# Fitting an antibody Fv to a charged, helical site

The chemical problem at this site was that acidic and basic side chains sat side by side, with only scattered hydrophobic residues between them. Water already satisfies such a surface, so a binder has to repay the cost of stripping it away. The target was a BRCT domain-containing protein from Ignavibacteria, possibly just one domain of it.

Target sequence: MFSKIIKISLFLFFAASVTNFAQDKLGNDTVDNLVNKLKQKVLLNDTQVKEVTLILSKYSASEKDEVNNIEKKIKKLLDARQKIKFEIIKKDWLKEVIESLE

Starting Fv: VH: QVQLVQSGAEVKKPGSSVKVSCKASGGNYYDIAVSWVRQAPGQGLEWMGGIIPVLDIPNYAQKFQGRVTITADESTSTAYMELSSLRSEDTAVYYCARRLRLRGRREYTDIWGQGTMVTVSS VL: DIQMTQSPSTLSASVGDRVTITCRASQSISNKLAWYQQKPGKAPKLLIYKASNLQSGVPSRFSGSGSGTEFTLTISSLQPDDFATYYCQQDSLSLSTFGGGTKVEIK

Predicted complex (target, then binder):
């Protein structure tokens, strides 16, 4: 940060704080990364991407069964070919979900 | 609060197996992960492997792959580590370490058992 | 294969000294680094998780920093209770590795 930035800090602080919260929100950026990885591995369409994003955005690590619920909800969205791909990669992907959303 | 109690010390002959238990009691929690870590006399900490109980996914350090089996019994809140084909180099204190989440909370805590001395000698 | 290189292996210090211990990962581990304290005959005690977060109940003289491959544990003013062995750990659910340890001894 250059010293001139300090003089306009109230205005830029408000704008930077909003930008920082949007960029630094752990949940949102983490969810997008996880969804993009799943999209690439099982070939999600745009509707499925939106629905998986919603599922992960509501995920709370506070309940024991939430991971099993995520798996079940995702499987409901998938066609037969996508389910086969998901079964191959799901252990690694769900492990990353647990690590990332904690 | 939550307490971890491991099974007692064991003396084993080379070529045999040992199974160490780790029971959690107290509190309203669930395991995120259970790890097994050993420490030979005068040596550092060595991660052996762990399990993610909700997914039933064990992971093992390459050094122990094929000799170690890690399981968890949710009904008794007990995790197990079995090490086979024991050698004198396996003489160590074996720790369980559990990452626990209190029910309804996002925060977690790491809790360690007291350790189990396993001596492998002729 | 992630290797955790911890230095120094032994450190002599006096009460009141600032102590710095470093840990280097063979590849990036992001912020997935923990620091433990161990005293003889006892299980390790978690001090720092996710590189810089102080565990509840740990004195504020302990701090952690770093990300990627290089990490530091700092004790700002060493107390008598702090003479112990310290370990870094790559803290991942799929793979974990401890550093070799740093014994902090009285000078």
């Amino acid at each position: 940060m250059f010293s001139k930035i300090i003089k306009i800090s109230l205005f830029l602080f408000f704008a930077a704080s909003v930008t920082n919260f949007a960029q630094d929100k752990l949940g949102n950026d983490t969810v997008d990364n996880l969804v993009n990885k799943l999209k690439q591995k099982v070939l999600l369409n745009d509707t499925q991407v939106k629905e998986v994003t919603l599922i992960l955005s509501k995920y709370s690590a506070s309940e024991k069964d939430e991971v099993n619920n995520i798996e079940k909800k995702i499987k409901k969205l998938l066609d037969a070919r996508q389910k086969i791909k998901f079964e191959i990669i799901k252990k690694d992907w769900l492990k990353e979900v647990i690590e990332s959303l904690e | 609060q939550v307490q971890l109690v491991q099974s007692g010390a064991e003396v084993k002959k080379p070529g045999s197996s040992v199974k160490v238990s780790c029971k959690a009691s107290g509190g309203n929690y669930y395991d995120i992960a259970v790890s097994w870590v050993r420490q030979a006399p005068g040596q550092g900490l060595e991660w052996m492997g762990g399990i993610i109980p909700v997914l039933d996914i064990p992971n093992y350090a390459q050094k122990f792959q094929g000799r170690v089996t890690i399981t968890a019994d949710e009904s008794t809140s007990t995790a197990y580590m079995e090490l086979s084909s024991l050698r004198s180099e396996d003489t160590a204190v074996y720790y369980c370490a559990r990452r626990l989440r209190l029910r309804g909370r996002r925060e977690y805590t790491d809790i360690w058992g007291q350790g189990t001395m396993v001596t492998v000698s002729s | 294969d992630i290797q955790m290189t911890q230095s120094p292996s032994t450190l002599s210090a006096s009460v009141g000294d600032r102590v710095t211990i470093t840990c280097r990962a063979s590849q990036s581990i992001s912020n997935k680094l923990a620091w433990y304290q161990q005293k003889p005959g006892k299980a390790p005690k978690l001090l720092i998780y996710k590189a810089s977060n102080l565990q509840s109940g740990v004195p504020s003289r302990f701090s952690g920093s770093g990300s990627g491959t290089e990490f530091t544990l700092t004790i700002s003013s060493l107390q008598p209770d702090d003479f112990a062995t310290y370990y870094c750990q790559q803290d991942s659910l799929s793979l974990s590795t401890f550093g070799g340890g740093t014994k902090v001894e009285i000078k």

All structures here were computer models, and all outcomes were predicted from them rather than measured. A script chose the substitutions, and each candidate was compared with the best design so far, called the reference. Numbering is sequential along each chain, with no antibody scheme applied. Binder residues are labelled heavy or light, and all others belong to the target.

## Heavy CDR-H1 and CDR-H3

The first candidate combined heavy p.Asp31Thr in CDR-H1 with heavy p.Glu107Gly in CDR-H3. The starting Fv had no reliable pose, so the old residues had no assignable contacts. For this binder, the pair was predicted to help binding, and it became the reference. Neither new residue touched the target consistently. Removing negative charge near an acidic surface may have helped, as may glycine's flexibility, but neither substitution could be credited alone.

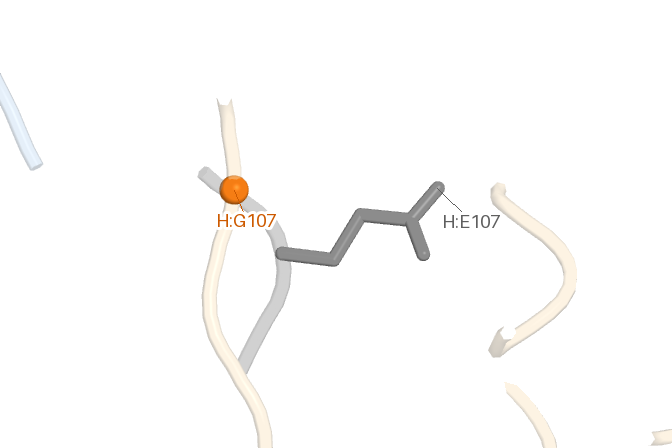
Heavy p.Glu107Gly, with the old side chain gray and the new residue orange; target residues, blue in close-ups, are too distant to appear here. Each close-up shows one of several predicted models, with close polar atoms joined by dashes; some don't hold up in repeat predictions, and the text doesn't count them.

## CDR-L3 and its neighbor CDR-H3

Light p.Leu93Arg replaced a CDR-L3 leucine that lay against target Ile98 and Glu99. Its predicted affinity came out behind the reference, and leucine stayed. The variant could not be placed with confidence. Although arginine might have paired with Glu99, hydrophobic cover for Ile98 probably mattered more.

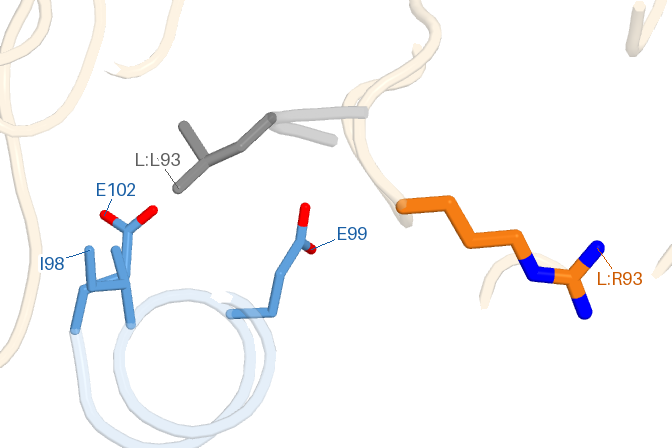
Light p.Leu93Arg laid onto the earlier pose, beside target Ile98, Glu99 and Glu102.

Light p.Ser92Asp and light p.Ser94Asp flanked that leucine. The first serine grazed Glu99, while the second hydrogen-bonded to Lys95 and Glu99. Compared with the reference, this candidate showed a gain in predicted affinity, and both substitutions were kept. Each aspartate formed a salt bridge with Lys95, apparently outweighing the nearby negative charges of target Glu99 and target Asp92. Heavy Asn59 lost its bond to Lys95, but heavy Tyr30 reached Glu63, and heavy Arg101 and heavy Gly104 bonded to the backbones of Ile98 and Ala61, respectively.

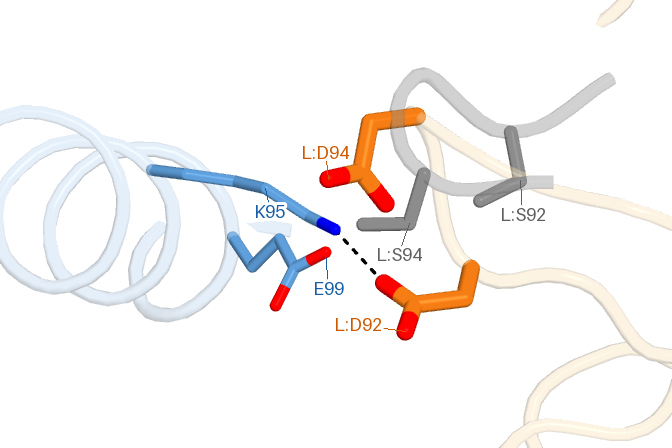
Light p.Ser92Asp and light p.Ser94Asp with target Lys95 and Glu99.

Next came heavy p.Gly107Arg with the reversion light p.Asp94Ser. The glycine by then shared a backbone hydrogen bond with Leu101, and the aspartate paired with Lys95. The combination was predicted to hinder binding severely and was dropped. The serine still hydrogen-bonded to Lys95, but the arginine found no lasting partner, and other CDR-H3 contacts with Ile98, Ala61 and Gln23 disappeared. A disturbed loop and the missing salt bridge could both have contributed.

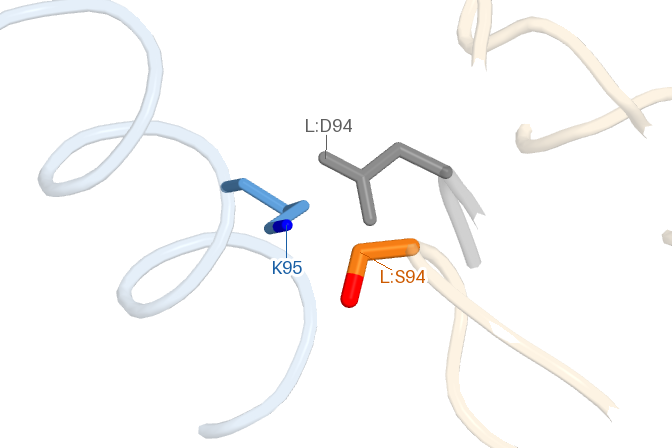
Light p.Asp94Ser with target Lys95.

## Across the heavy-chain loops

Heavy p.Asp110Ile changed a CDR-H3 residue with no regular target contact. Its computed affinity came out ahead, making it the new reference. The isoleucine also stayed off the target. However, heavy Tyr30 gained packing and a hydrogen bond at Ala61, and heavy Arg101 paired with Glu102, while light Asp92 lost its bridge to Lys95. The benefit was presumably indirect, through loop shape or reduced negative charge.

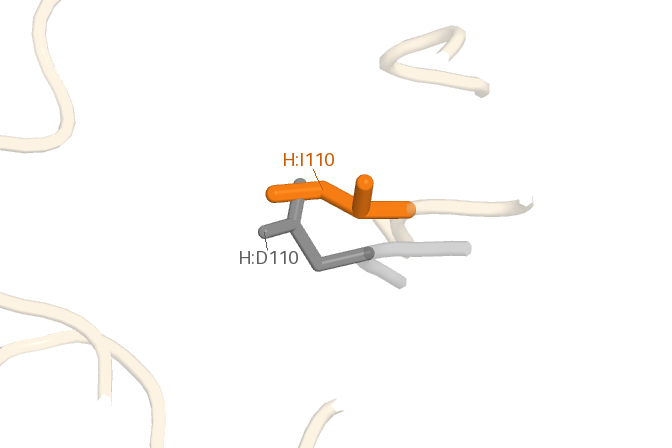
Heavy p.Asp110Ile, with no target residue near enough to draw.

Heavy p.Ile32Gly removed a CDR-H1 side chain that only brushed Ile98 and Glu102. Against the reference, the variant showed a large loss of predicted affinity and was discarded. Glycine made no stable contact. Although heavy Val54 reached Val67, heavy Tyr30 let go of Ala61, and heavy Glu74 in the framework lost its salt bridge to Lys64. The isoleucine may have braced the loop for its neighbors.

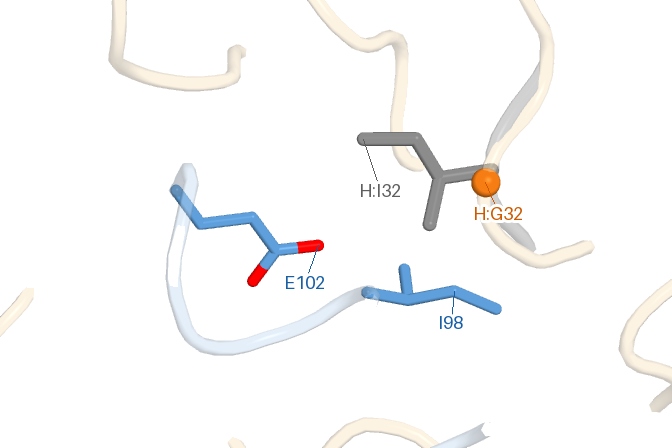
Heavy p.Ile32Gly with target Ile98 and Glu102.

Heavy p.Ile52Leu in CDR-H2 came with heavy p.Arg101Lys in CDR-H3. The isoleucine rested on Lys95, while the arginine contacted Ala61 and Leu101, bonded to the Ile98 backbone and paired with Glu102. Together they were predicted to hinder binding badly, so neither was kept. Leucine still touched Lys95, but lysine turned to Asp24, and heavy Gly107 lost its bond to Leu101. Lysine probably could not reproduce the spread of interactions offered by arginine's flat guanidinium group, though it was not tested alone.

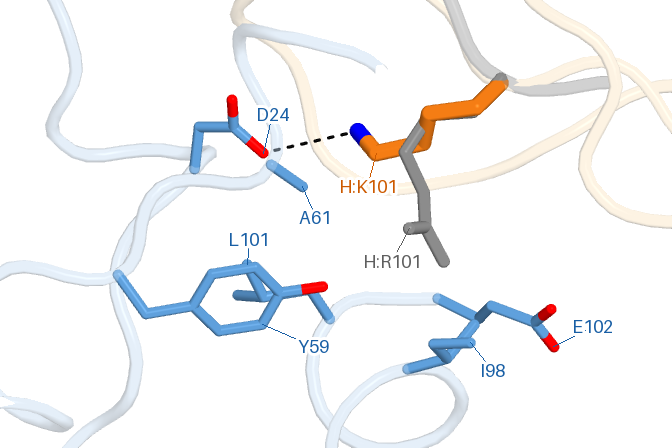
Heavy p.Arg101Lys with target Asp24, Tyr59, Ala61, Ile98, Leu101 and Glu102.

Heavy p.Ile52Val shortened the same residue over Lys95 and came with heavy p.Arg106Gln. That arginine lay along Gln23, Asp24 and Leu101 and bonded to the backbones of Lys25 and Ser100. Modelled affinity came out far behind, and the reference stood. The pose shifted, leaving valine just grazing Ile98 and glutamine bonded to the Ser60 backbone. The long arginine had plausibly tied two stretches of the target together, although the smaller valine may have shared the blame.

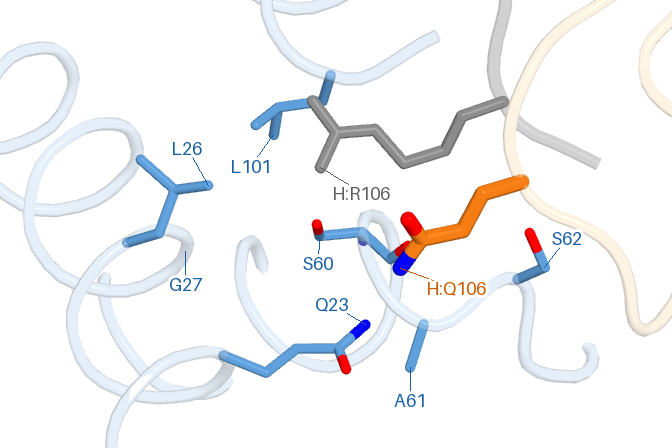
Heavy p.Arg106Gln with target residues including Gln23, Ser60, Ala61 and Leu101.

Heavy p.Tyr30Asp replaced a CDR-H1 tyrosine that covered Ala61, Glu63 and Lys64 and bonded to the Ala61 backbone. The variant showed a steep loss of predicted affinity and was set aside. Aspartate only skimmed Glu63 and Lys64, heavy Glu74 lost its bridge, and heavy Arg101 lost contacts with Ile98 and Leu101. A short acid likely lacked the ring's packing surface and was unwelcome beside Glu63.

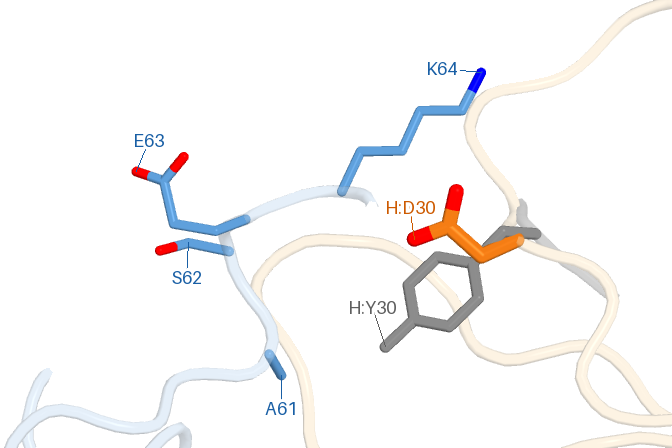
Heavy p.Tyr30Asp with target Ala61, Ser62, Glu63 and Lys64.

## Around target Glu102 and the Ala61 loop

Heavy p.Tyr108Arg changed a CDR-H3 ring that leaned on Glu102. It was predicted to hinder binding greatly, and tyrosine stayed. The arginine kept the packing and added a salt bridge to Glu102, but heavy Arg101 lost its own bridge to that residue. The two arginines may have competed for one acid, so the new ion pair need not have been a net gain.

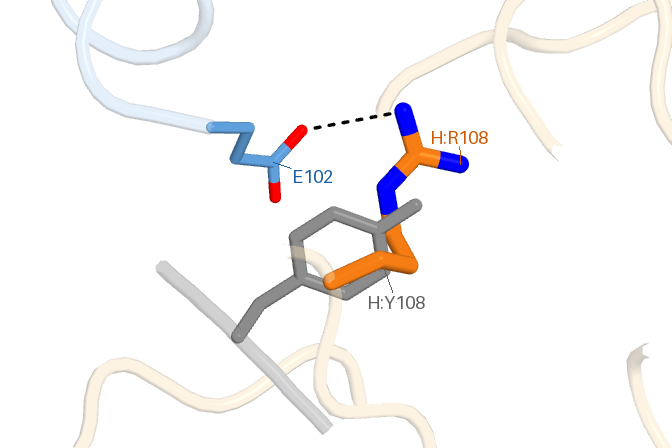
Heavy p.Tyr108Arg with target Glu102.

Heavy p.Tyr108Asn removed the same ring from Glu102, alongside light p.Leu93Ile, where leucine touched Lys95, Ile98 and Glu99. Expected affinity came out far behind the reference, and both were dropped. Asparagine hardly reached Glu102, isoleucine no longer touched Lys95, and heavy-chain contacts with Ala61 and Asp24 were lost. Poorer packing at either position could have been responsible.

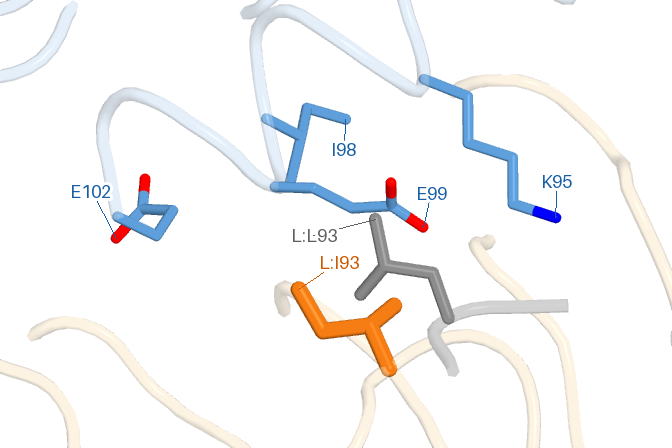
Light p.Leu93Ile with target Lys95, Ile98, Glu99 and Glu102.

Heavy p.Tyr30His and heavy p.Gly107Thr altered the ring on the Ala61 loop and the glycine bonded to Leu101. This candidate showed a large loss of computed affinity and was not retained. Histidine touched only Lys64, threonine made no persistent contact, and heavy Arg101 lost its bonds to Ile98 and Glu102. The smaller ring may have covered too little, and the CDR-H3 turn may have had no room for a side chain.

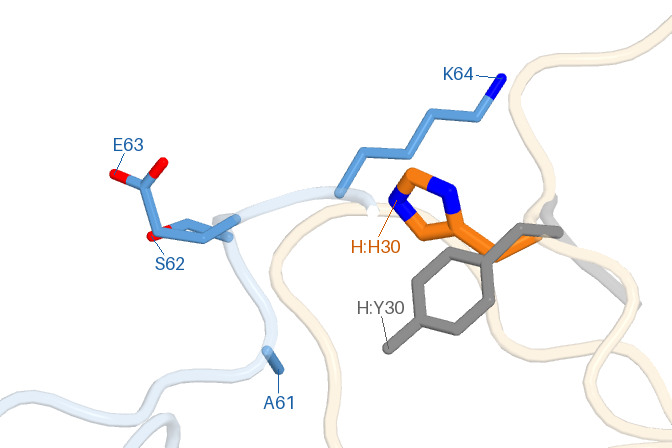
Heavy p.Tyr30His with target Ala61, Ser62, Glu63 and Lys64.

Light p.Lys50Tyr replaced a CDR-L2 lysine that lay against Glu102 and bonded to its backbone. It was predicted to hinder binding sharply, so lysine remained. Tyrosine still touched and hydrogen-bonded to Glu102, but heavy Arg101 lost its bridge there and heavy Tyr30 left Ala61. Positive charge probably suited this acidic end of the modelled chain better.

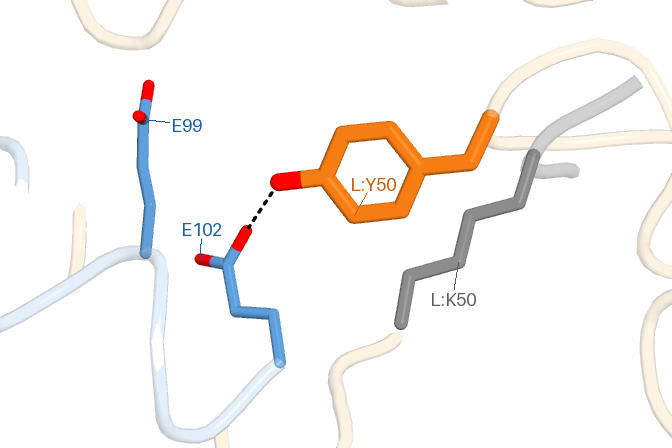
Light p.Lys50Tyr with target Glu99 and Glu102.

## CDR-H2 and the target stretch from Ala61 to Asn68

Heavy p.Pro58Ile in CDR-H2 was paired with heavy p.Leu102Arg in CDR-H3. The proline had no consistent contact, and the leucine just brushed Ala61. Predicted affinity came out ahead, and both entered the reference. The new residues touched no more than the old ones, but heavy Val54 and heavy Leu55 settled onto Val67, and the heavy Asp56 backbone bonded to Lys91. Removing proline may have let CDR-H2 adjust, though the added positive charge could also have helped.

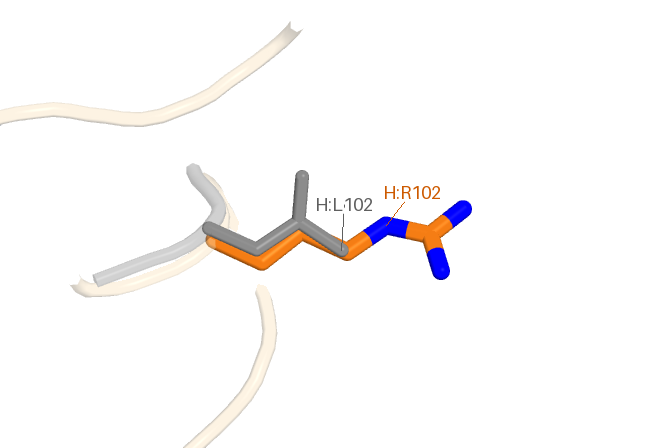
Heavy p.Leu102Arg, with no target residue within drawing distance.

Heavy p.Val54Tyr then came with heavy p.Arg102Ser. The valine sat on Val67 with its backbone bonded to Asn68, and the arginine grazed Ala61. The variant showed a large loss of predicted affinity and was rejected. Neither new residue held a contact, and the pose moved, taking heavy Tyr30 from its usual packing partners to Glu66. Tyrosine may have been too bulky, but the serine's part could not be separated.

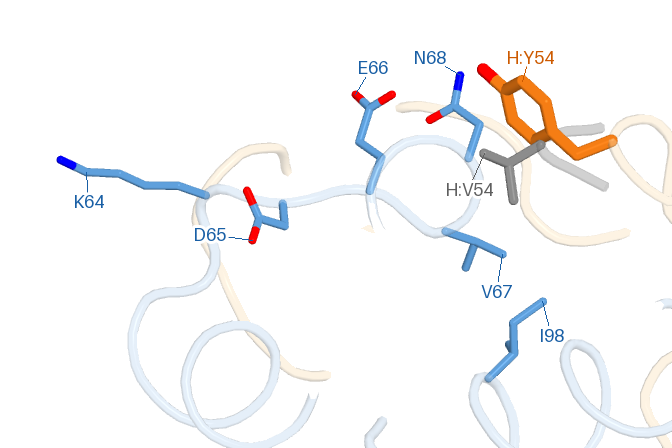
Heavy p.Val54Tyr with target Lys64 through Asn68, and Ile98.

Another candidate joined heavy p.Val54Tyr, at the same Val67 contact, with heavy p.Arg103Val. That arginine touched Ser62 and paired with Glu63. The combination was predicted to hinder binding strongly and was dropped. Tyrosine now lay on Val67 and Asn68, but heavy Leu55 lost Val67 and heavy Glu74 lost Lys64. The new valine touched Glu63 without a charge to offer. Crowding and the lost ion pairs were both plausible causes.

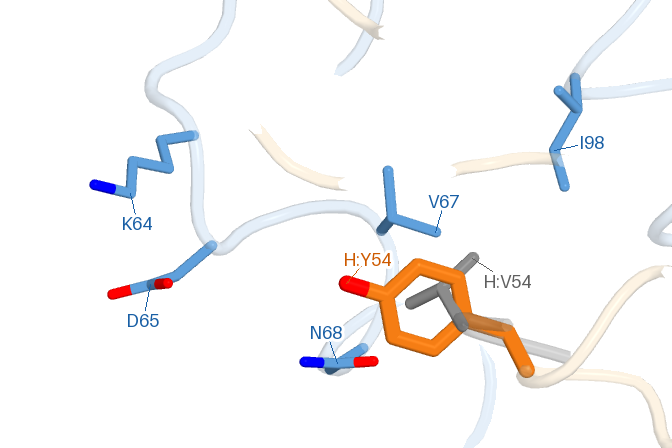
Heavy p.Val54Tyr with target Lys64, Asp65, Val67, Asn68 and Ile98.

Heavy p.Tyr30Lys replaced the ring spanning Ala61, Glu63 and Lys64. Its modelled affinity came out far behind, leaving the reference unchanged. Lysine formed a salt bridge with Glu66 instead, while heavy Val54 lost its bond to Asn68, heavy Glu74 its bridge and heavy Arg101 its Ala61 contact. Taken with the aspartate and histidine variants, this suggested that tyrosine's shape and hydroxyl mattered more here than charge.

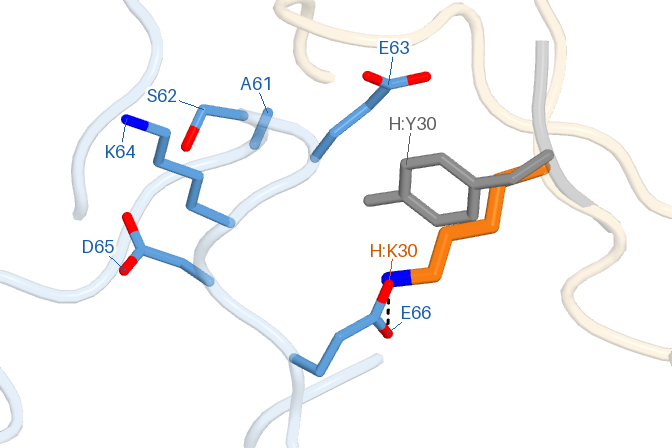
Heavy p.Tyr30Lys with target Ala61 through Glu66.

## The whole interface

The best design carried heavy p.Asp31Thr, p.Pro58Ile, p.Leu102Arg, p.Glu107Gly and p.Asp110Ile, plus light p.Ser92Asp and p.Ser94Asp. It was predicted to bind far better than the start, with a confidently modelled interface.

Final Fv: VH: QVQLVQSGAEVKKPGSSVKVSCKASGGNYYTIAVSWVRQAPGQGLEWMGGIIPVLDIINYAQKFQGRVTITADESTSTAYMELSSLRSEDTAVYYCARRLRRRGRRGYTIIWGQGTMVTVSS VL: DIQMTQSPSTLSASVGDRVTITCRASQSISNKLAWYQQKPGKAPKLLIYKASNLQSGVPSRFSGSGSGTEFTLTISSLQPDDFATYYCQQDDLDLSTFGGGTKVEIK

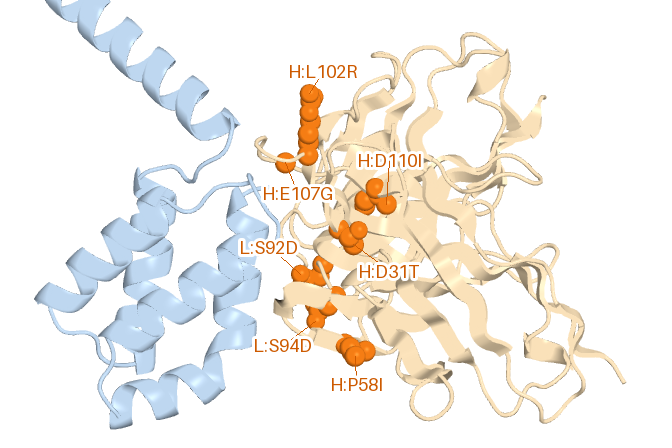
The final complex, with the target pale blue, the binder pale orange and side chains that differ from the start as orange spheres.

The predictions favored a basic CDR-H3, with heavy Arg99 and heavy Arg101 paired with target Glu102, heavy Arg103 with Glu63, and heavy Arg106 reaching backbone groups. Heavy Gly104 and heavy Gly107 supplied backbone hydrogen bonds, and light Lys50 also attended Glu102. Acids suited the places facing target lysines: light Asp92 and light Asp94 both bridged to Lys95 in the final model, and heavy Glu74 to Lys64.

For packing, the models favored tyrosine at heavy 30 and heavy 108, leucine at light 93, and aliphatic residues at heavy 52, 54 and 55 against the patch around target Val67, Lys95 and Ile98. They disfavored trading those tyrosines or that leucine for charges, even when a new salt bridge formed, as well as removing the heavy Ile32 side chain or keeping an acid at heavy 110. Paired substitutions also argued, less directly, against bulk at heavy 54 or heavy 107 and against replacing the contacting CDR-H3 arginines.